User: The target is an HNH endonuclease domain protein from Bacillota.

Target sequence: MKGLPWGLYYNEHKDRQDLDPGKLEKEIQRLMGDEDVSKKSGIYEYLLTGKEKLLNIRSFDRRDKLAAYERQGHKCAGCGKEFDFDELQGDHIVPWSKGGKTIAENCQMLCGDCNIKKSNH

Starting minibinder: SNISKDDREFLKEIANIFYRMAKKGKLSEKKKKLMAIFIKILMKRLGASFSDFMEILEEVKAEN

Folding the sequences together gives this model.
């Protein structure tokens, strides 16, 4: 029965004590309670793979982006050049992976080039 | 057990994800252990019984 190998994994491993279930449970609880994690079903695969995209981290709404745009003087936070609002993208100043929240104070507006540079860094 | 419909659907969604990962056949022993522990933790949180889980597994297998 090719389709049941992980059911066998569950029976074989469900009582194992060689990992720290307490730490794993705390991390799951933390992510379940994180209001910026919009895809809760992605938490388990995220913990197995490290792929942040599985969590669908909440994006800034238009109000937060407009507030950042006005705060930045209608300029990209990375390069300082002036752009129209629709040419800039909302970005976490402190990344979610480093504890940054999707709140107005953590929103900056970046042009495409600066957004790419930050992603590659 | 008296697992809610929403909680059952959530457990099934996780089971489906893990089933597809296992079907690829590239899981380390560490990942297999983690999957088992995650299911145990999730079942505890949801109040799901082992029979609930086995029913869900059969549904996931039938749908894949």
């Amino acid at each position: 029965m090719k389709g049941l190998p992980w059911g066998l994994y569950y029976n074989e491993h469900k009582d194992r004590q060689d990992l720290d279930p307490g730490k794993l449970e705390k991390e799951i609880q933390r992510l379940m309670g994180d209001e910026d994690v919009s895809k809760k079903s992605g938490i388990y695969e995220y913990l197995l793979t490290g792929k942040e995209k599985l969590l669908n981290i909440r994006s800034f709404d238009r109000r937060d982006k407009l507030a950042a745009y006005e705060r930045q003087g209608h300029k990209c936070a990375g390069c300082g050049k002036e752009f129209d609002f629709d040419e800039l993208q909302g970005d976490h100043i402190v990344p979610w992976s480093k504890g940054g929240k999707t709140i107005a104070e953590n929103c900056q507006m970046l042009c495409g080039d600066c957004n790419i540079k930050k992603s590659n860094h | 057990s008296n697992i809610s419909k929403d909680d059952r659907e959530f457990l099934k969604e996780i089971a489906n994800i893990f089933y597809r990962m296992a079907k690829k056949g590239k899981l380390s022993e560490k990942k297999k252990k983690l999957m088992a522990i995650f299911i145990k933790i999730l079942m505890k949180r949801l109040g799901a019984s082992f029979s609930d889980f086995m029913e869900i597994l059969e549904e996931v297998k039938a749908e894949n």

Reply: Every structure and outcome here is computed, so each verdict reflects a predicted interface, not a measured affinity.

User: The first mutant changes the binder's phenylalanine 10 to tryptophan, leucine 57 to arginine and lysine 61 to methionine. What happens?

Reply: Phe10 rests against the target's Met32, Lys40, Ser41 and Tyr44, while Leu57 meets target Trp6 and Lys61 target Leu4. The mutant underperforms the starting design in silico. It has no reliable pose, and no single mutation can be blamed. The start remains our reference.

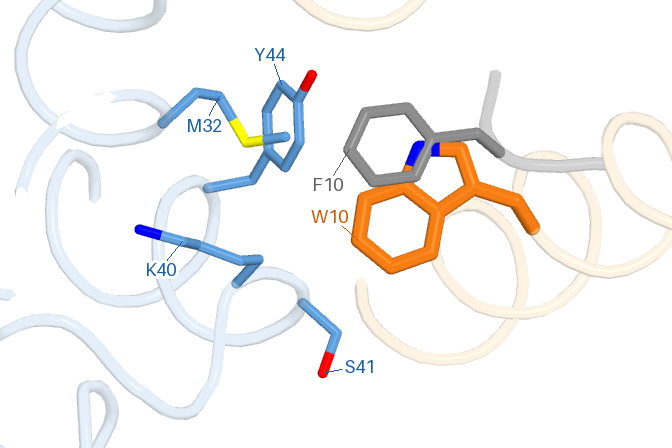
Phenylalanine 10 to tryptophan near target Met32, Lys40, Ser41 and Tyr44, with the old side chain gray, the new one orange and the target's residues blue. Each close-up shows one of several predicted models, with close polar atoms joined by dashes; a bond that most other predictions lack is treated as absent in the text.

User: What about isoleucine 41 to phenylalanine?

Reply: Ile41, on the binder's second helix, touches target Leu24, Glu25 and Ile28. The modelled interaction gets weaker. The binder's placement is uncertain, though a rigid ring may be too bulky here.

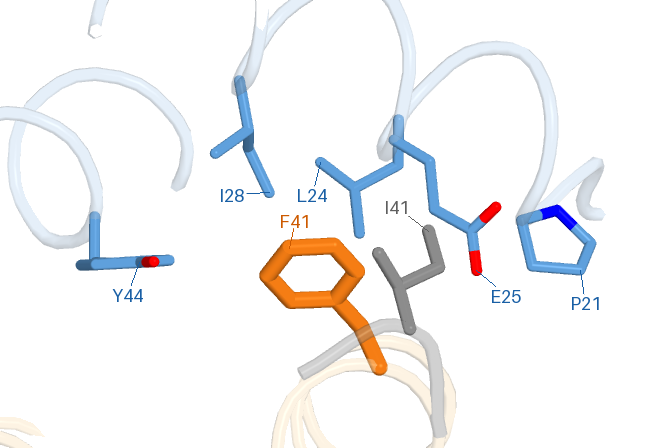
Isoleucine 41 to phenylalanine, near target Leu24, Glu25 and Ile28.

User: And methionine 35 to tryptophan?

Reply: Met35, on the same helix, contacts target Leu48. The calculation disfavors this mutant and gives no dependable pose. Perhaps there is too little room for an indole ring.

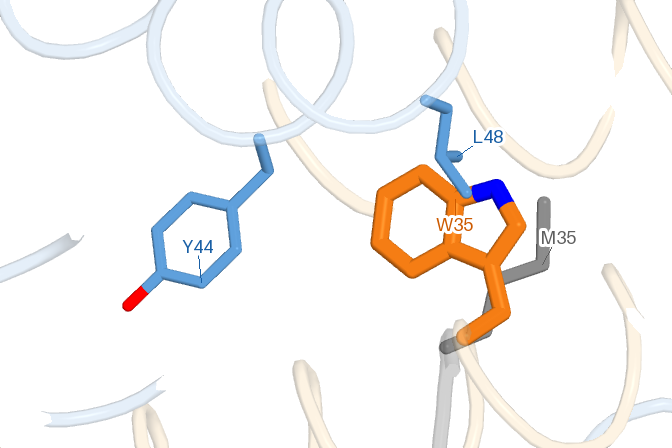
Methionine 35 to tryptophan, near target Tyr44 and Leu48.

User: How does glutamate 13 to aspartate fare?

Reply: Glu13, on the first helix, hydrogen-bonds to target Ser41. The mutant underperforms by a wide margin. Its binding mode is unresolved, but aspartate may fall short of the serine, and it also supports helices less well.

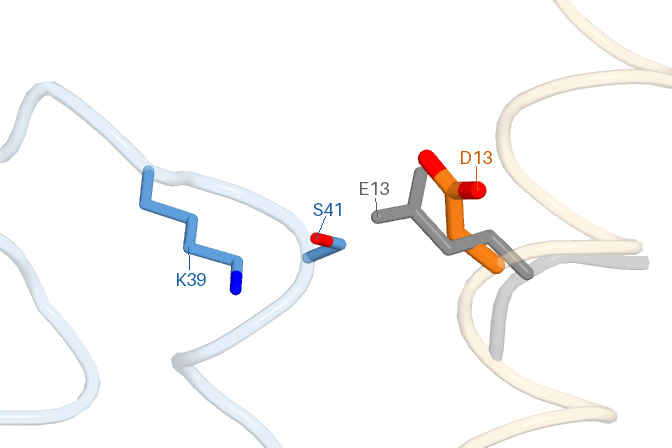
Glutamate 13 to aspartate, near target Lys39 and Ser41.

User: Methionine 43 to tyrosine?

Reply: Met43 lies against target Tyr10. The modelled interaction gets much weaker. With no trustworthy pose, crowding by the stiffer side chain is only a guess.

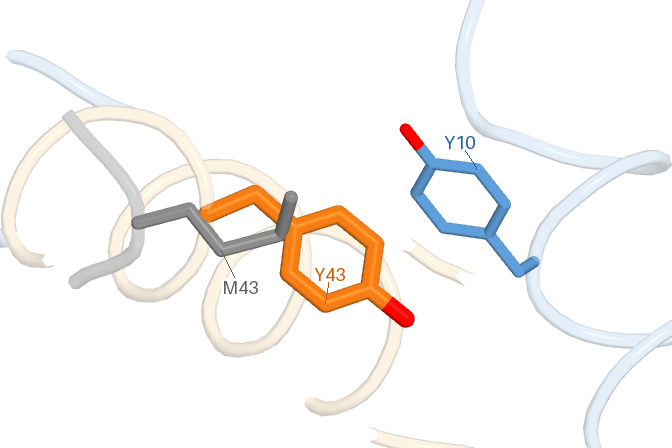
Methionine 43 to tyrosine, near target Tyr10.

User: What does isoleucine 37 to leucine do?

Reply: Ile37 sits among target Leu19, Pro21 and Leu24. The mutant is disfavored by the calculation and cannot be placed reliably. These residues are isomers, so the position of the branch may matter.

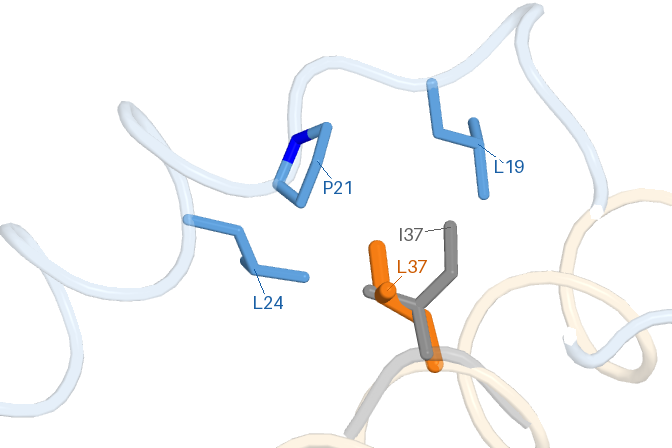
Isoleucine 37 to leucine, near target Leu19, Pro21 and Leu24.

User: Take lysine 33 to glutamate, leucine 57 to threonine and glutamate 58 to aspartate together.

Reply: Lys33 touches target His13 and forms a salt bridge with Asp18, although the target's positive Arg16 is close. On the third helix, Leu57 meets target Trp6 and Glu58 grazes target Leu4. This combination is strongly disfavored, with no clear pose. Repulsion from Asp18 could contribute, but the mutations are not separated.

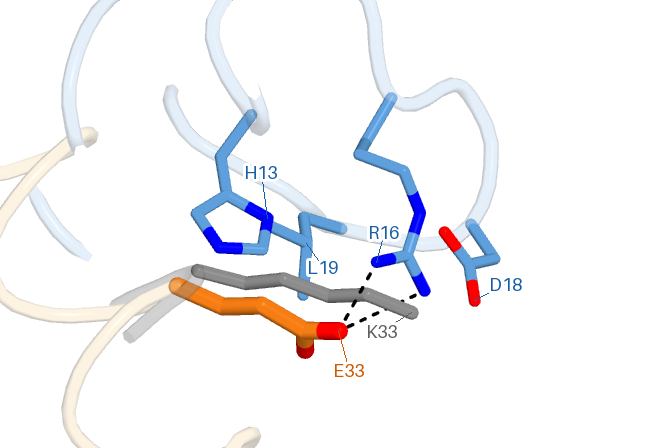
Lysine 33 to glutamate, near target His13, Arg16, Asp18 and Leu19.

User: What about phenylalanine 10 to histidine?

Reply: Phe10 is the ring against target Met32, Lys40, Ser41 and Tyr44. In silico, the mutant greatly underperforms. No convincing pose emerges, but the smaller, more polar histidine probably suits this patch poorly.

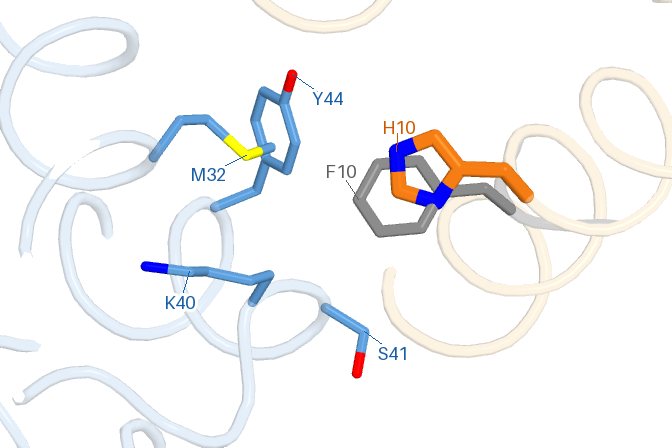
Phenylalanine 10 to histidine, near target Met32, Lys40, Ser41 and Tyr44.

User: And phenylalanine 10 to tryptophan with lysine 32 to alanine and isoleucine 39 to methionine?

Reply: Besides Phe10's patch, this involves Lys32's contact with target Tyr9 and Ile39's with target Trp6 and Tyr10. The modelled interaction gets far weaker, and the pose is uncertain. Both mutants carrying Trp10 underperform, but neither isolates it.

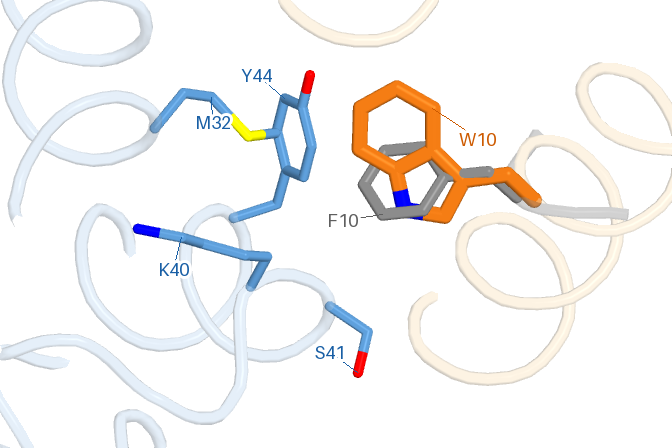
Phenylalanine 10 to tryptophan, near target Met32, Lys40, Ser41 and Tyr44.

User: How about lysine 40 to alanine?

Reply: The binder's Lys40 lies along target Lys14, hydrogen-bonds to its backbone and forms a salt bridge with target Asp15. The mutant outperforms in silico and becomes the reference. The pose shifts: Ala40 touches target Trp6, Lys30 reaches target Leu19, and Lys44 pairs with target Glu25. Meanwhile, Ala22 and Lys32 leave target Tyr9, and Lys33 loses a contact with target Asp18. The lysine's polar contacts may have held the binder in a less favorable position.

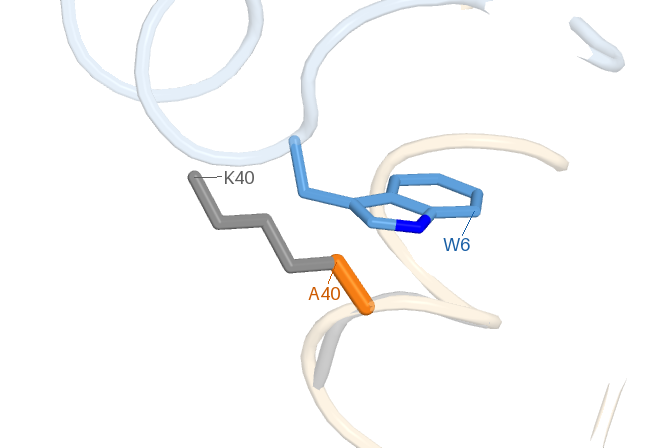
Lysine 40 to alanine, near target Trp6, with the old binder laid onto the new pose.

User: What if we add alanine 15 to valine, lysine 30 to arginine and phenylalanine 38 to leucine?

Reply: Ala15 has no lasting target contact, Lys30 touches target Leu19, and Phe38 meets target Leu24, Ile28, Tyr44, Leu47 and Leu48. The calculation favors this mutant, so all three mutations enter the reference.

Val15 still makes no lasting contact, Arg30 adds a salt bridge to target Asp18, and Leu38 keeps target Tyr44, Leu47 and Leu48. As the pose shifts, Lys31 reaches target Leu48 and Arg45 target Ile28, while Phe10 leaves target Met32 and Lys40, and Glu13 loses its hydrogen bond. The new charge pair or the slimmer Leu38 might help, but the credit cannot be divided.

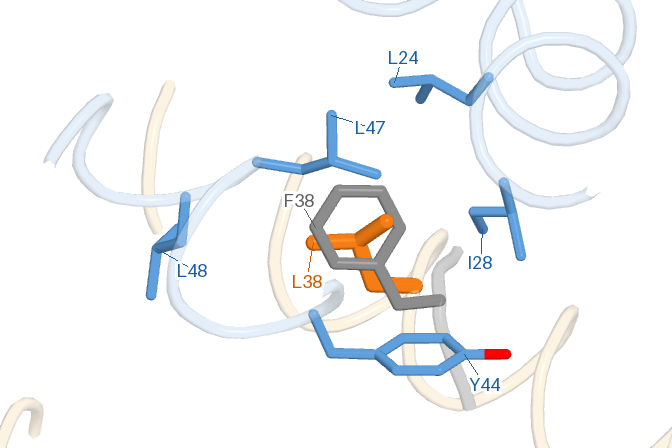
Phenylalanine 38 to leucine, near target Leu24, Ile28, Tyr44, Leu47 and Leu48.

User: Next is methionine 21 to glutamine.

Reply: Met21, on the first helix, now touches target Leu48 and Thr49. The modelled interaction is essentially unchanged, and the reference stays. Gln21 hydrogen-bonds to target Glu45 instead, which may offset the lost packing.

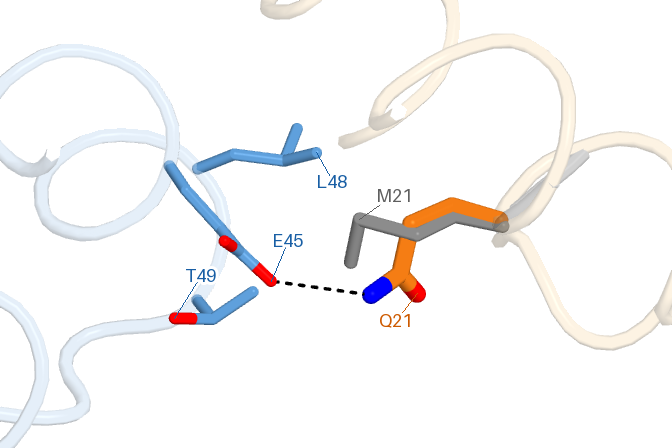
Methionine 21 to glutamine, near target Glu45, Leu48 and Thr49.

User: What about glutamate 13 to methionine, isoleucine 17 to valine and leucine 42 to phenylalanine?

Reply: Glu13 no longer has a stable partner, Ile17 touches target Glu45, and Leu42 leans on target Tyr44. The mutant is heavily disfavored. It lacks a reliable pose, so contacts cannot explain the result.

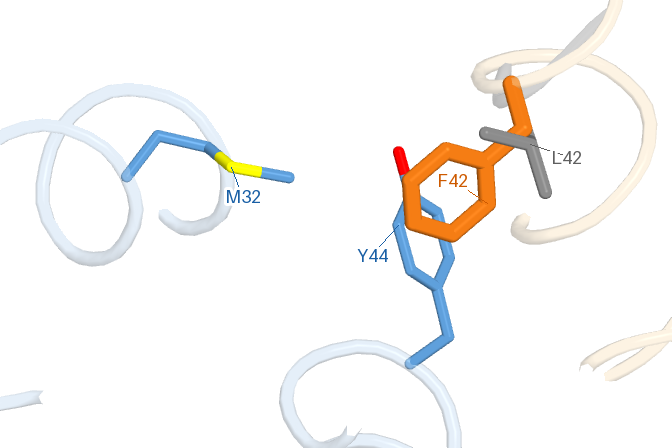
Leucine 42 to phenylalanine, laid onto the earlier pose near target Met32 and Tyr44.

User: And lysine 31 to tyrosine, leucine 42 to serine and arginine 45 to glutamate?

Reply: These residues touch target Leu48, Tyr44 and Ile28, respectively. The mutant underperforms badly in silico. In a shifted pose, Tyr31 hydrogen-bonds to the backbone of target Leu48, Ser42 still meets target Tyr44, and Glu45 sits near target Glu25. Phe10 and Glu13 recover earlier contacts, but charge repulsion and serine's smaller nonpolar surface plausibly outweigh the gains.

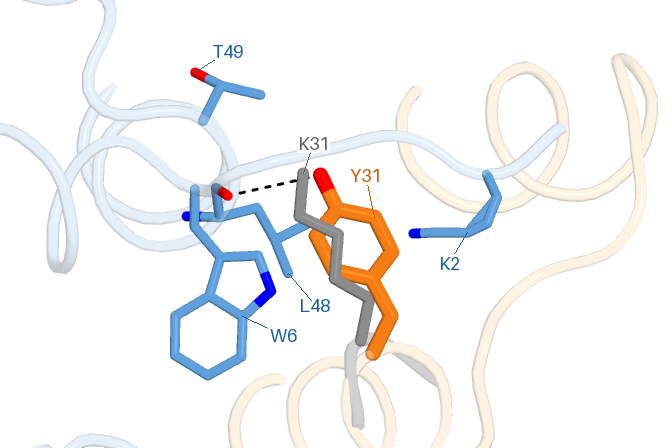
Lysine 31 to tyrosine, near target Lys2, Trp6, Leu48 and Thr49.

User: How does isoleucine 41 to aspartate fare?

Reply: Ile41 still touches target Leu24, Glu25 and Ile28. The modelled interaction gets weaker. Asp41 keeps Ile28 and hydrogen-bonds to target Tyr44, but brings negative charge near Glu25. The pose shifts, and Arg30 loses its salt bridge. Taken with the phenylalanine result, this suggests a preference for a medium-sized aliphatic side chain.

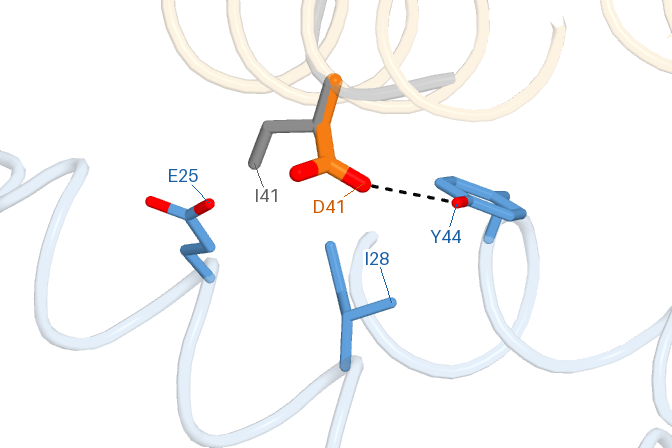
Isoleucine 41 to aspartate, near target Glu25, Ile28 and Tyr44.

User: Leucine 42 to tryptophan?

Reply: Leu42 rests on target Tyr44. The calculation strongly disfavors the mutant. Trp42 reaches target Ile28, Met32 and Ile43 instead, and the pose shifts. Ile17 gains target Tyr44, but Phe10 loses it, and Phe18 leaves target Leu48. The large ring seems to make its contacts at the first helix's expense.

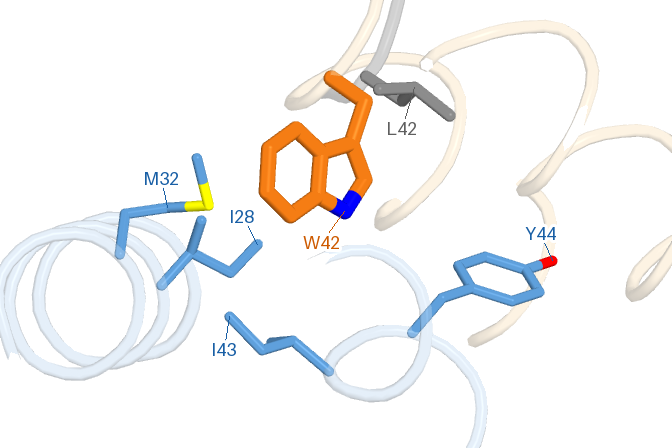
Leucine 42 to tryptophan, near target Ile28, Met32, Ile43 and Tyr44.

User: What about arginine 30 to glutamine, leucine 42 to valine and lysine 44 to glutamate?

Reply: Arg30 and Lys44 form salt bridges with target Asp18 and Glu25, respectively, and Leu42 touches target Tyr44. This mutant underperforms the reference. Gln30 only brushes target Leu19, Val42 keeps Tyr44, and Glu44 faces the like-charged Glu25. Ile41 also loses target Leu24, although Glu13 gains a salt bridge to target Lys39. The disrupted charge pairs are a likely cause, though neither is tested alone.

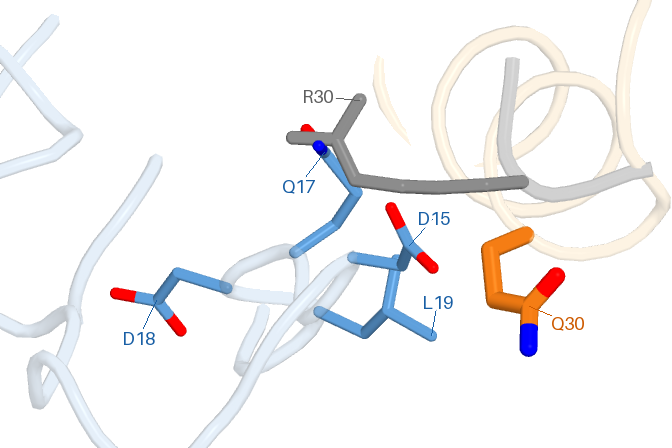
Arginine 30 to glutamine, near target Asp15, Gln17, Asp18 and Leu19.

User: And arginine 30 to lysine, lysine 33 to arginine and alanine 40 to leucine?

Reply: Arg30 pairs with target Asp18, both it and Lys33 touch target Leu19, and Ala40 now lacks a steady contact. The calculation rates the mutant about level with the reference, which stays. Lys30 preserves the salt bridge, Arg33 keeps Leu19 but nears the target's positive Arg16, and Leu40 reaches target Trp6 and Tyr9. Either positive residue apparently serves at position 30, and position 40 need not be small, though opposing effects could cancel.

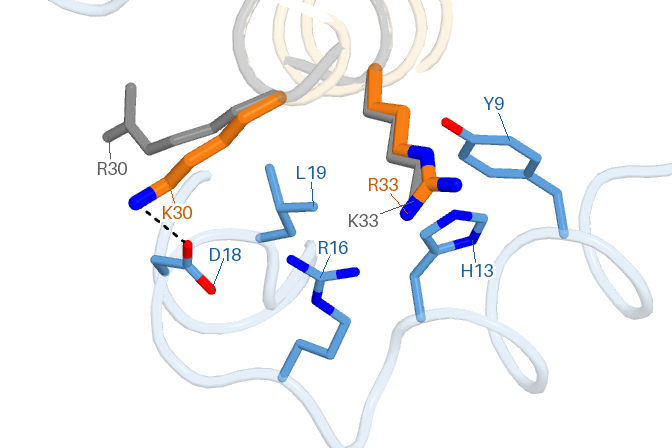
Arginine 30 to lysine and lysine 33 to arginine, near target His13, Arg16, Asp18 and Leu19.

User: What does methionine 35 to alanine do?

Reply: Met35 contacts target Leu48. The modelled interaction gets stronger, making this the new reference. Ala35 keeps that contact, while Leu27 also reaches Leu48, Lys31 hydrogen-bonds to its backbone, and Phe18 gains target Glu45. A small side chain probably lets its neighbors approach more closely, consistent with tryptophan being disfavored here.

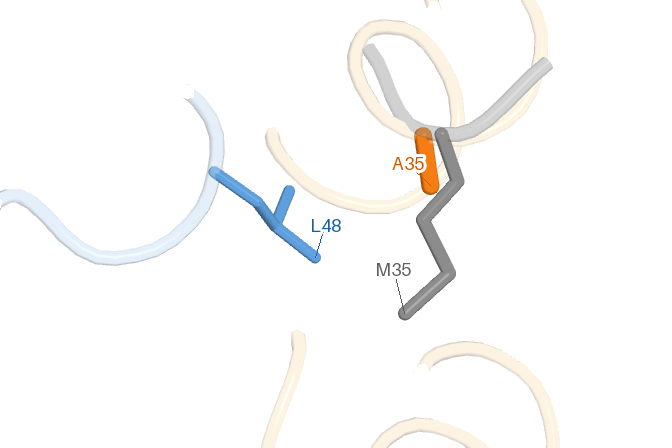
Methionine 35 to alanine, near target Leu48.

User: Which design is best overall?

Reply: That last mutant, which far outperforms the start in silico and has a confidently predicted interface. It carries alanine 15 to valine, lysine 30 to arginine, methionine 35 to alanine, phenylalanine 38 to leucine and lysine 40 to alanine.

Final sequence: SNISKDDREFLKEIVNIFYRMAKKGKLSERKKKLAAILIAILMKRLGASFSDFMEILEEVKAEN

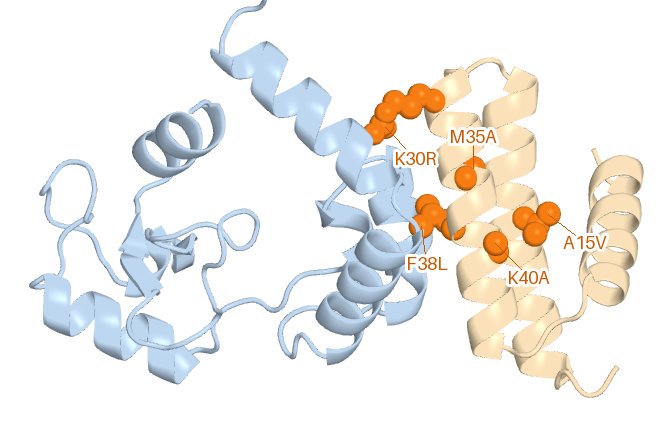
The final complex, with the target pale blue, the binder pale orange and side chains that differ from the start as orange spheres.

User: So what does this target want from a binder?

Reply: The predictions favor a largely nonpolar face built from two helices. On the first, Phe10, Ile14 and Phe18 cover target Tyr44, with Ile17 against target Glu45. On the second, the aliphatic Leu34, Ile37, Leu38, Ile41 and Leu42 cover the target's Leu19, Pro21, Leu24, Ile28, Tyr44, Leu47 and Leu48. A small residue is favored at binder position 35, while position 21 accepts methionine or glutamine.

At the edges, the predictions favor positive side chains facing the target's acids. In the final model, Arg30 pairs with target Asp15 rather than Asp18, and Lys44 with target Glu25. Lys31 and Arg45 add hydrogen bonds to target Leu48's backbone and Tyr44, respectively.

The calculations argue against large rings at binder positions 35, 41 and 42, negative charge near target Glu25, and lysine at binder position 40. In the starting design, they also disfavor histidine at 10, aspartate at 13, leucine at 37 and tyrosine at 43.